# Fitting a minibinder to a DUF4242 protein, one mutation at a time

The surface our binder covers is a patchwork of helix, strand and loop, where lysines and acidic residues sit among glycines and nonpolar side chains. It belongs to the target, a DUF4242 domain-containing protein from Dethiobacter alkaliphilus.

Target sequence: MPLFLIKRNFGKITDEQLGSKASTSKKVCSAMPGVTWVRSYLSLENDEKVTYCIYEAPDADTVAKQAKDAGLPADEVIPLEAEIDPDTVQ

The starting minibinder, 89 residues long: NNLEGLLPKERARELLEDRISTLREGAKEAPVSEEKREEFFRILDRGREELNRALDEIEDDEKEVKNVHDNYDSDLVGAYYDLRELAKQ

Predicted structure:
């Protein structure tokens, strides 16, 4: 169950433009077996829209291919080793 | 094509042309009306024009150029998948 964190800097695009890119990403993921978009978080960093996306995929090359096919930035692709859940912490 | 050594704007233009070529070939195979296919080809041509105009308005900076290119690239991909969805009807 490999998870990846992808940082994407979209620059100074509008909310509408970001929504369009998210729609495209959803369509591309639906066509790629083994790739699941889990969720994304939007941050505004120096007036630029930056997303931190969580994906399930078999490897980082597959994440890079999804990003290329969807026309999305993949500025960083970081494999995630584990989830630390407060509910499971003693 | 050899993209190494290209300035950021030159590289962005080549990457979009590669994308347009790929999407055009995919659209030729789509079971849609000729009218819808031709409309999509016009969208590709307009996307090229808009990218070139947008690039003329910024500095030849790797980060700025990449962000501009990626915005137009993603829009064209989205339009292609919309065309393919019509083909399923």
């Amino acid at each position: 169950m490999p998870l990846f964190l992808i940082k994407r800097n979209f620059g100074k695009i509008t909310d509408e433009q970001l929504g369009s890119k998210a729609s495209t990403s959803k369509k591309v993921c639906s066509a790629m077996p083994g790739v699941t978009w889990v969720r994304s978080y939007l941050s505004l960093e120096n007036d630029e829209k930056v997303t931190y996306c969580i994906y399930e995929a078999p490897d980082a090359d597959t994440v890079a291919k999804q990003a290329k096919d969807a026309g999305l930035p993949a500025d960083e692709v970081i494999p995630l080793e584990a989830e630390i859940d407060p509910d499971t912490v003693q | 094509n050899n993209l190494e050594g290209l300035l950021p704007k030159e590289r962005a233009r080549e990457l979009l042309e590669d994308r347009i070529s790929t999407l055009r070939e995919g659209a030729k195979e789509a079971p849609v009306s000729e009218e819808k296919r031709e409309e999509f080809f016009r969208i590709l041509d307009r996307g090229r024009e808009e990218l070139n105009r947008a690039l003329d308005e910024i500095e030849d900076d790797e980060k700025e150029v990449k962000n501009v290119h990626d915005n137009y690239d993603s829009d064209l991909v989205g339009a292609y998948y919309d065309l393919r969805e019509l083909a399923k009807q």

Every structure and binding effect described here comes from computation, not from measurement. Each mutant is built on the best design so far, called the baseline, and compared with it. The first baseline is the starting design, which has no reliably predicted position on the target.

## p.Ala79Ser

The p.Ala79Ser variant is predicted to keep roughly the affinity of the baseline. The mutation adds a hydroxyl to a small side chain in the binder's third helix. Neither version settles into a clear pose, so there are no contacts to compare, and alanine stays.

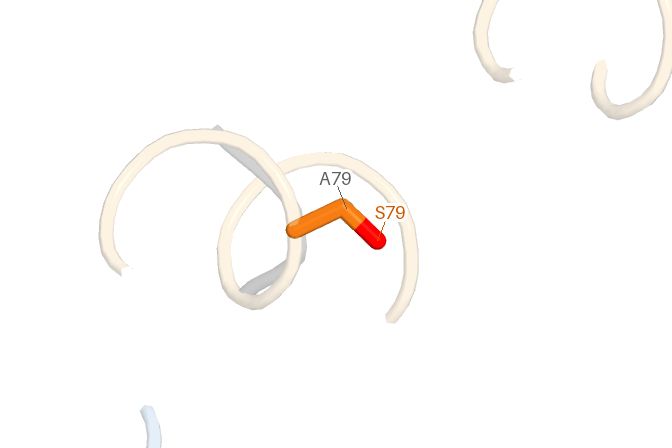
In p.Ala79Ser, the old side chain is gray and the new one orange; target residues are blue in the close-ups, though none is near enough to draw here. Dashes in these pictures mark polar contacts in a single prediction; the text counts only contacts that most of the models share.

## p.Ser33Asp

Carrying p.Ser33Asp, the binder is expected to be about as strong as the baseline. A negative charge in this binder loop leaves the docking as uncertain as before, and the mutation is set aside.

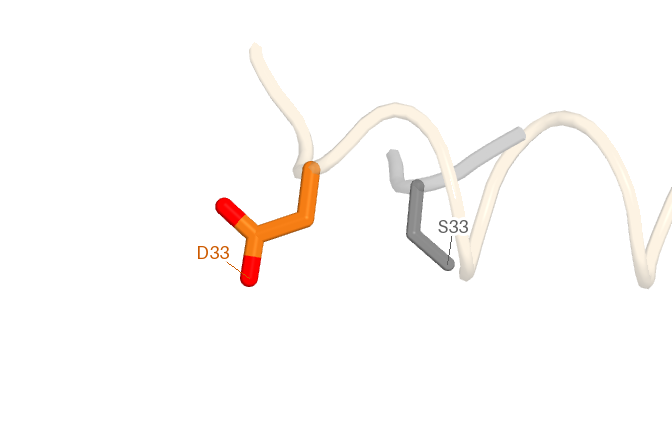
The site of p.Ser33Asp, with no target residue close enough to draw.

## p.Asn67Lys

Basically, p.Asn67Lys leaves predicted binding where it is. A long, positive side chain replaces a short amide in helix 3, but the binder still has no dependable placement. The starting design remains the baseline.

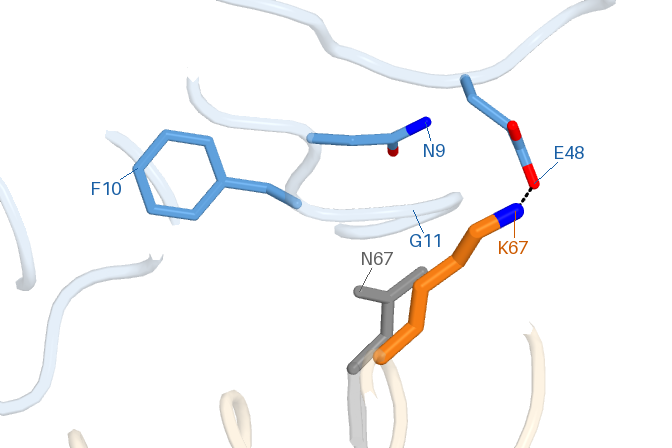
The p.Asn67Lys mutation with target Asn9, Phe10, Gly11 and Glu48.

## p.Asn67Leu

If p.Asn67Leu is introduced, the computed verdict for binding is improvement. The binder now takes a defined pose, with Leu67 of helix 3 resting against target Asn9, Phe10 and Gly11. Leucine plausibly suits this strand because it can cover the surface without burying a polar group of its own, unlike asparagine or lysine. This mutant becomes the baseline.

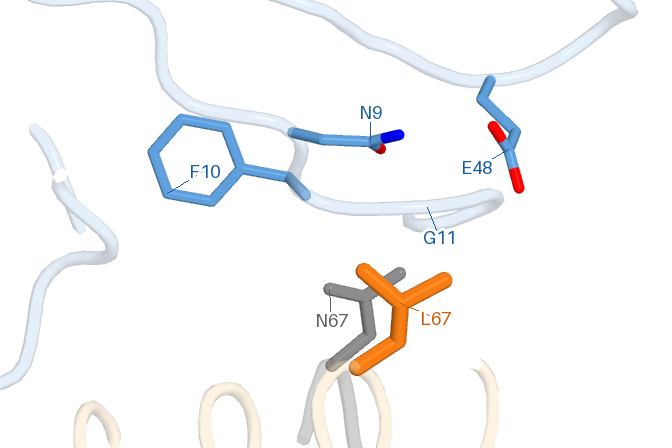
The p.Asn67Leu mutation with target Asn9, Phe10, Gly11 and Glu48.

## p.Tyr81Leu

With p.Tyr81Leu installed, the design is modelled as a far inferior binder. Tyr81, in the binder's third helix, lies against target Lys27 and Val28, whereas the leucine mutant cannot be placed reliably. A broad ring may cover valine and the hydrocarbon stem of lysine in a way that a shorter, branched side chain cannot. Tyrosine stays.

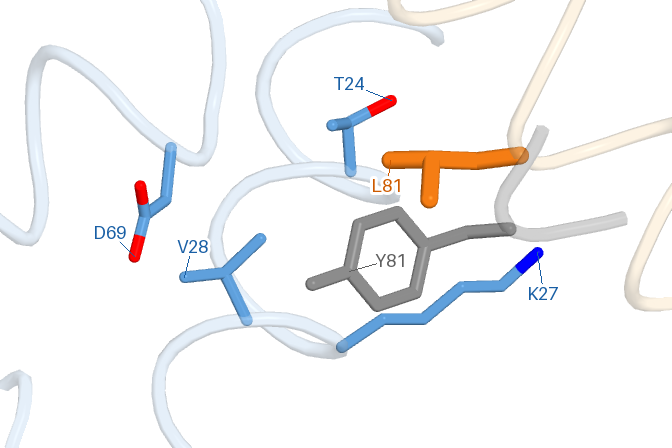
A view of p.Tyr81Leu beside target Thr24, Lys27, Val28 and Asp69.

## p.Lys63Glu

According to the prediction, the p.Lys63Glu variant binds worse than the baseline. Lys63 in helix 3 forms a salt bridge with target Glu48, and after the charge reversal the pose becomes uncertain. Attraction has probably turned into repulsion, and the mutation is dropped.

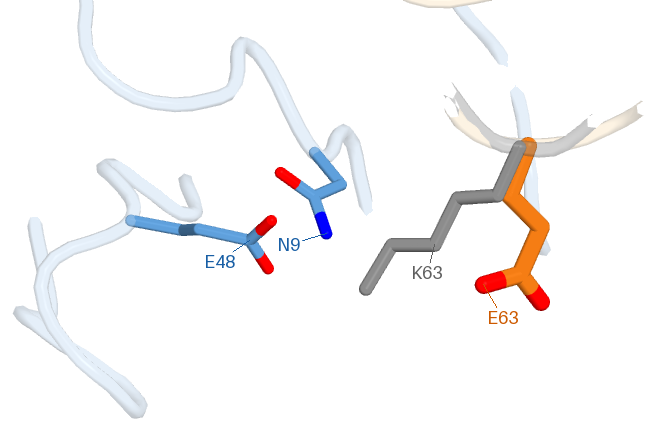
The p.Lys63Glu mutant laid onto the earlier design's pose, with target Asn9 and Glu48.

## p.Ser74Thr

The p.Ser74Thr variant is expected to gain affinity for the target. Ser74 in helix 3 touches target Lys21. Threonine keeps that contact, reaches target Thr24 and hydrogen-bonds to the backbone of target Gly71. Nearby, binder Asp70 now meets target Pro73, and binder Asp73 meets target Gly71.

Threonine's extra methyl group may fill a small gap while orienting the hydroxyl. The mutation joins Leu67 in the baseline.

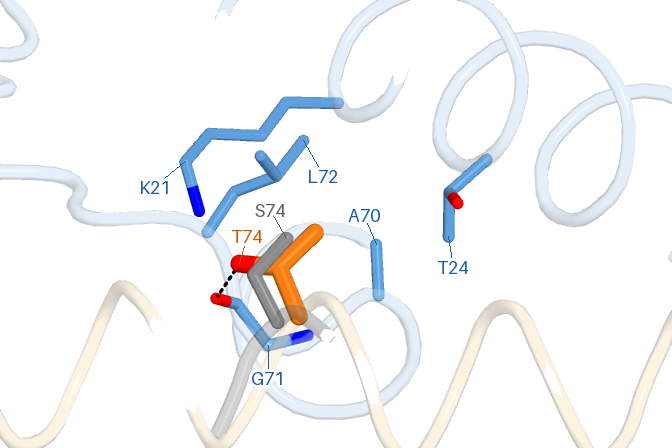
The p.Ser74Thr site among target Lys21, Thr24, Ala70, Gly71 and Leu72.

## p.Leu67Asp

Carrying p.Leu67Asp, the binder is predicted to be weaker than the baseline. Leucine's contacts with target Asn9, Phe10 and Gly11 give way to a negative charge near target Glu48, which likely repels it.

The effects spread along helix 3. Binder Asp70 and Thr74 gain hydrogen bonds to target Lys21, but binder Asn71 loses its backbone bond to that lysine, and binder Asp70 and Asp73 come off the target loop. Leucine stays.

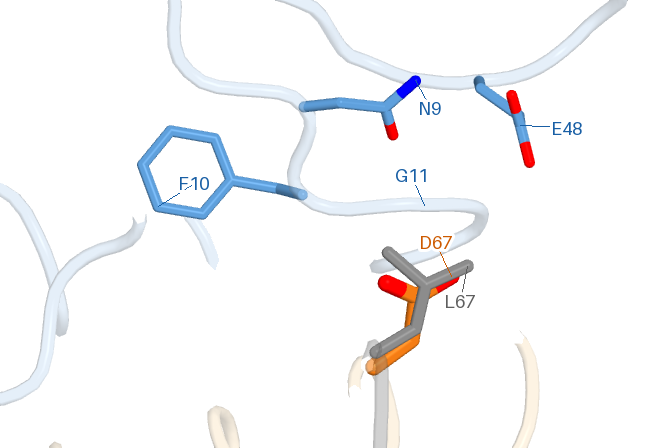
The p.Leu67Asp mutation with target Asn9, Phe10, Gly11 and Glu48.

## p.Glu10Gln

In short, p.Glu10Gln pushes computed binding downward. Neither side chain makes a lasting target contact from this spot in the binder's first helix, although binder Asp73 loses touch with target Gly71. The contacts do not explain how that comes about. Glutamate is kept.

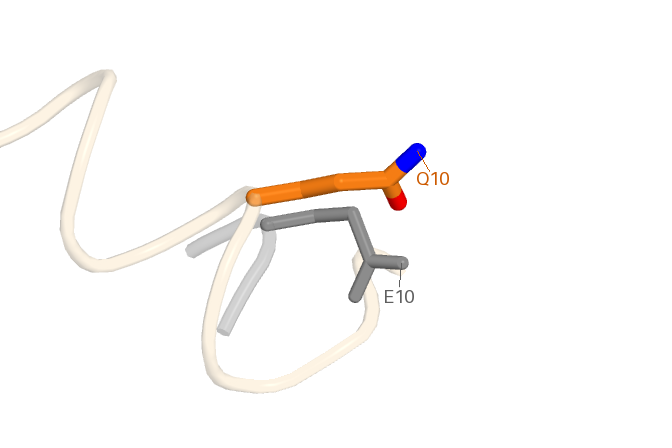
The site of p.Glu10Gln, with no target residue near enough to show.

## p.Asp75Leu

If p.Asp75Leu is introduced, the predicted result is severely impaired binding. Asp75 in helix 3 only grazes target Lys21, yet with leucine there the binder loses its defined pose. Opposite charges attract even without tight contact, so the aspartate may contribute more than its light touch suggests. The baseline is unchanged.

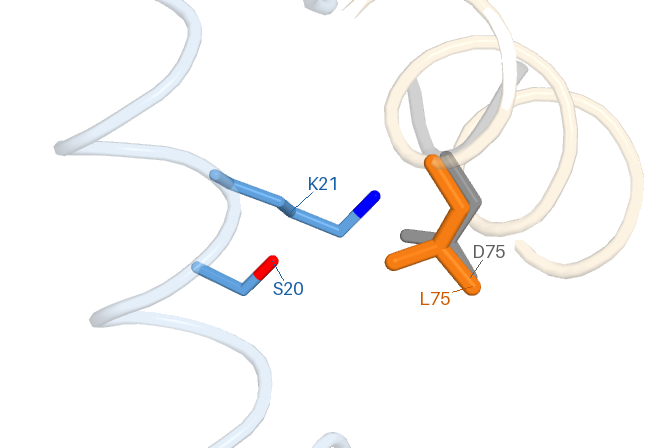
A view of p.Asp75Leu beside target Ser20 and Lys21.

## p.Arg19Gln

With p.Arg19Gln in place, the design is expected to prove a much poorer binder. Arg19 reaches from helix 1 to hydrogen-bond with the backbone of target Lys68, and the mutant has no trustworthy docking. Glutamine can donate hydrogen bonds too, but perhaps lacks the necessary reach or charge. Arginine stays.

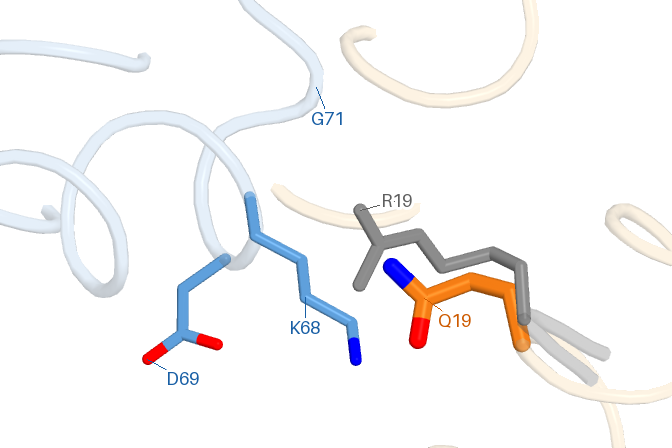
The p.Arg19Gln mutation with target Lys68, Asp69 and Gly71.

## p.Lys66Val

The prediction has the p.Lys66Val variant binding far worse than the baseline. Binder Lys66 makes a salt bridge with target Asp75, and with valine no clear pose emerges. Valine cannot pair with the acid, and its branching next to the backbone may also unsettle helix 3. Lysine is retained.

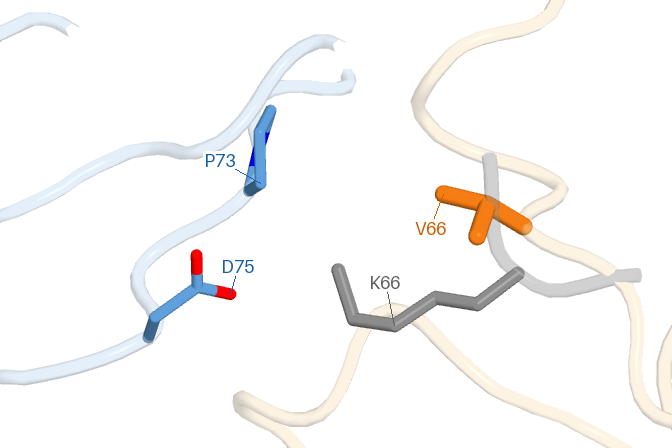
A view of p.Lys66Val beside target Pro73 and Asp75.

## p.Arg19His

The p.Arg19His variant is predicted to lose a great deal of affinity. Without the arginine that bonds to the backbone of target Lys68, the binder's placement is again unresolved. Histidine, like glutamine, is shorter and mostly neutral, which supports a need for length, positive charge or both. The mutation is discarded.

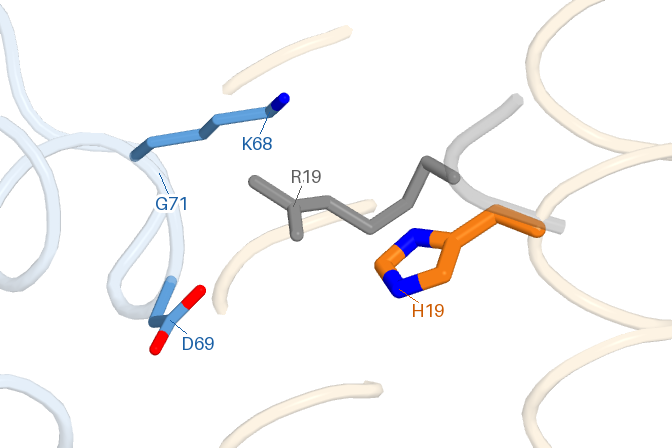
The p.Arg19His mutation with target Lys68, Asp69 and Gly71.

## p.Leu67Gln

Carrying p.Leu67Gln, the binder is modelled as weaker than the baseline. Glutamine still lies against target Phe10 and Gly11 but lets go of Asn9. Hydrogen bonds to target Lys21 shift as they do in the aspartate mutant, binder Asp70 leaves target Pro73, and binder Lys66 loses its bridge to target Asp75.

A polar side chain here seems to seat helix 3 less well, even without a charge. Leucine stays.

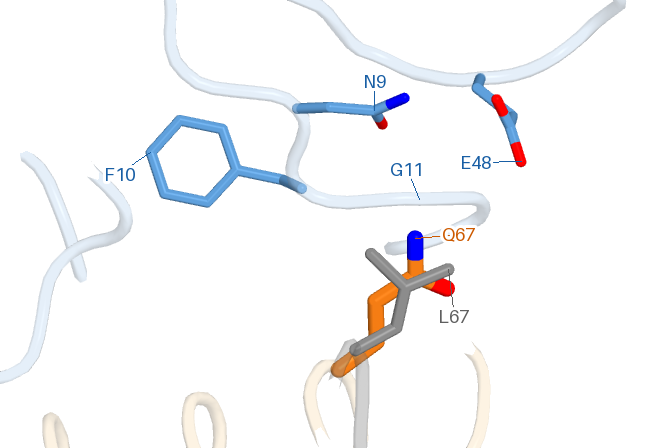
The p.Leu67Gln mutation with target Asn9, Phe10, Gly11 and Glu48.

## p.Val77Ile

Put simply, p.Val77Ile sends predicted binding down. Both side chains touch target Thr24 and Ala70, so the visible losses lie further along helix 3: binder Lys66 parts from target Asp75, and binder Leu67 from target Asn9 and Phe10. The extra carbon may act as a wedge in an already snug spot. Valine is kept.

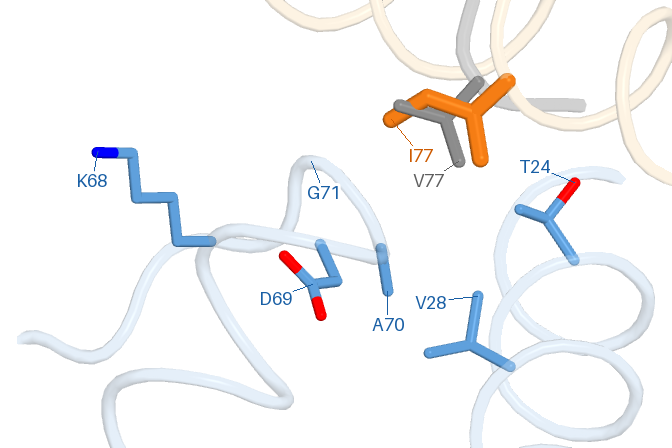
The p.Val77Ile site among target Thr24, Val28, Lys68, Asp69, Ala70 and Gly71.

## p.Asp70His

If p.Asp70His is introduced, binding is expected to improve. Asp70 in helix 3 rests only on target Pro73. Histidine holds that contact, adds target Leu72 and hydrogen-bonds to the backbone of target Gly71. Its ring offers both a flat face and a hydrogen-bond donor, which probably suits this uncharged loop better than a carboxylate does. The mutation enters the baseline alongside Leu67 and Thr74.

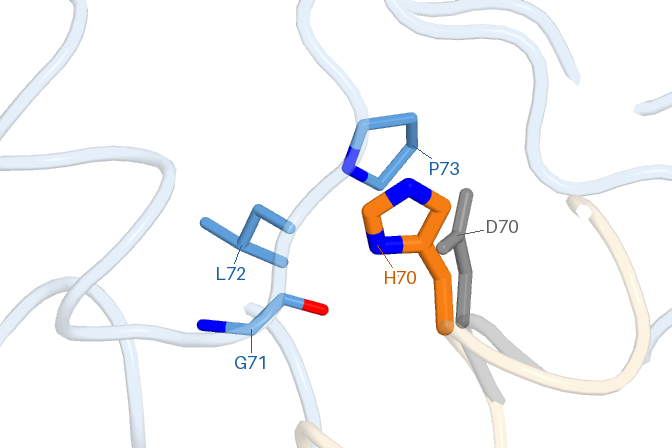
A view of p.Asp70His beside target Gly71, Leu72 and Pro73.

## p.Tyr81Glu

With p.Tyr81Glu installed, the design is computed to be a far weaker binder. The ring that covers target Lys27 and Val28 is gone, and so is any reliable pose. Glutamate could in principle pair with the lysine, but this result and the leucine mutant together suggest that tyrosine's size and shape matter more. Tyrosine stays.

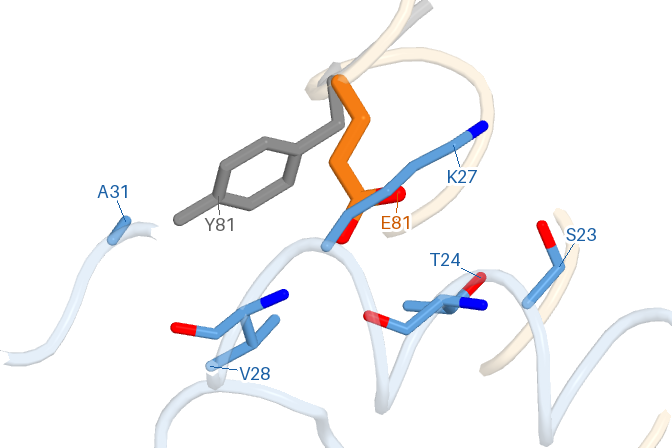
The p.Tyr81Glu mutant laid onto the earlier design's pose, with target Ser23, Thr24, Lys27, Val28 and Ala31.

## p.Thr74Glu

According to the prediction, the p.Thr74Glu variant binds much worse than the baseline. Binder Thr74 fits against target Lys21 and Thr24 and bonds to the Gly71 backbone, while the glutamate mutant finds no convincing position. Despite the nearby lysine, the site probably cannot house a long, charged side chain where serine and threonine offer a compact hydroxyl. Threonine is retained.

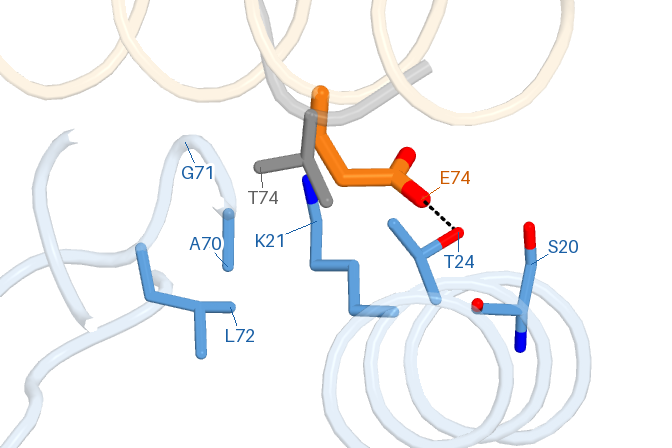
The p.Thr74Glu site among target Ser20, Lys21, Thr24, Ala70, Gly71 and Leu72.

## The resulting design

The best design overall carries p.Asn67Leu, p.Asp70His and p.Ser74Thr, on successive turns of helix 3. It is predicted to bind far better than the starting design, though confidence in its modelled interface is only moderate.

Final sequence: NNLEGLLPKERARELLEDRISTLREGAKEAPVSEEKREEFFRILDRGREELNRALDEIEDDEKEVKLVHHNYDTDLVGAYYDLRELAKQ

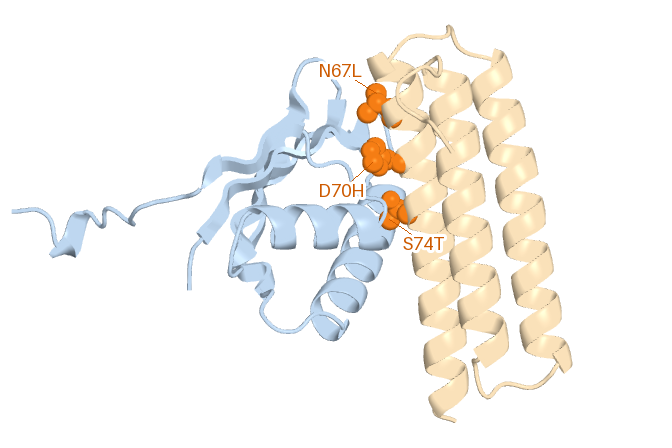
The whole final complex, with the target pale blue, the binder pale orange and the side chains that differ from the start as orange spheres.

## What this target wants from a binder

The predictions favor a helix with a closely fitted, largely uncharged center. Binder position 67 does best with nonpolar leucine over target Asn9, Phe10 and Gly11. At 70 and 74, histidine and threonine combine packing with hydrogen bonds to the backbone of target Gly71, a residue that binder Asp73 also touches. Position 77 prefers compact valine against target Thr24 and Ala70, and 81 prefers tyrosine's ring over target Lys27 and Val28.

Around that center, the models favor complementary polar groups. In the final complex, binder Lys63 pairs with target Glu48, binder Asp75 with target Lys21, and binder Arg19 reaches from helix 1 to the backbone of target Lys68. Binder Asn71 hydrogen-bonds to target Lys21 and binder Asp82 pairs with target Lys27, though no mutant tests either. Binder Lys66 and Glu10 also look worth keeping, even though neither appears among the final contacts.

The predictions argue against acids near target Glu48, polar residues at binder position 67, longer side chains at 74 or 77, smaller ones at 19 or 81, and nonpolar replacements for the charges at 66 and 75.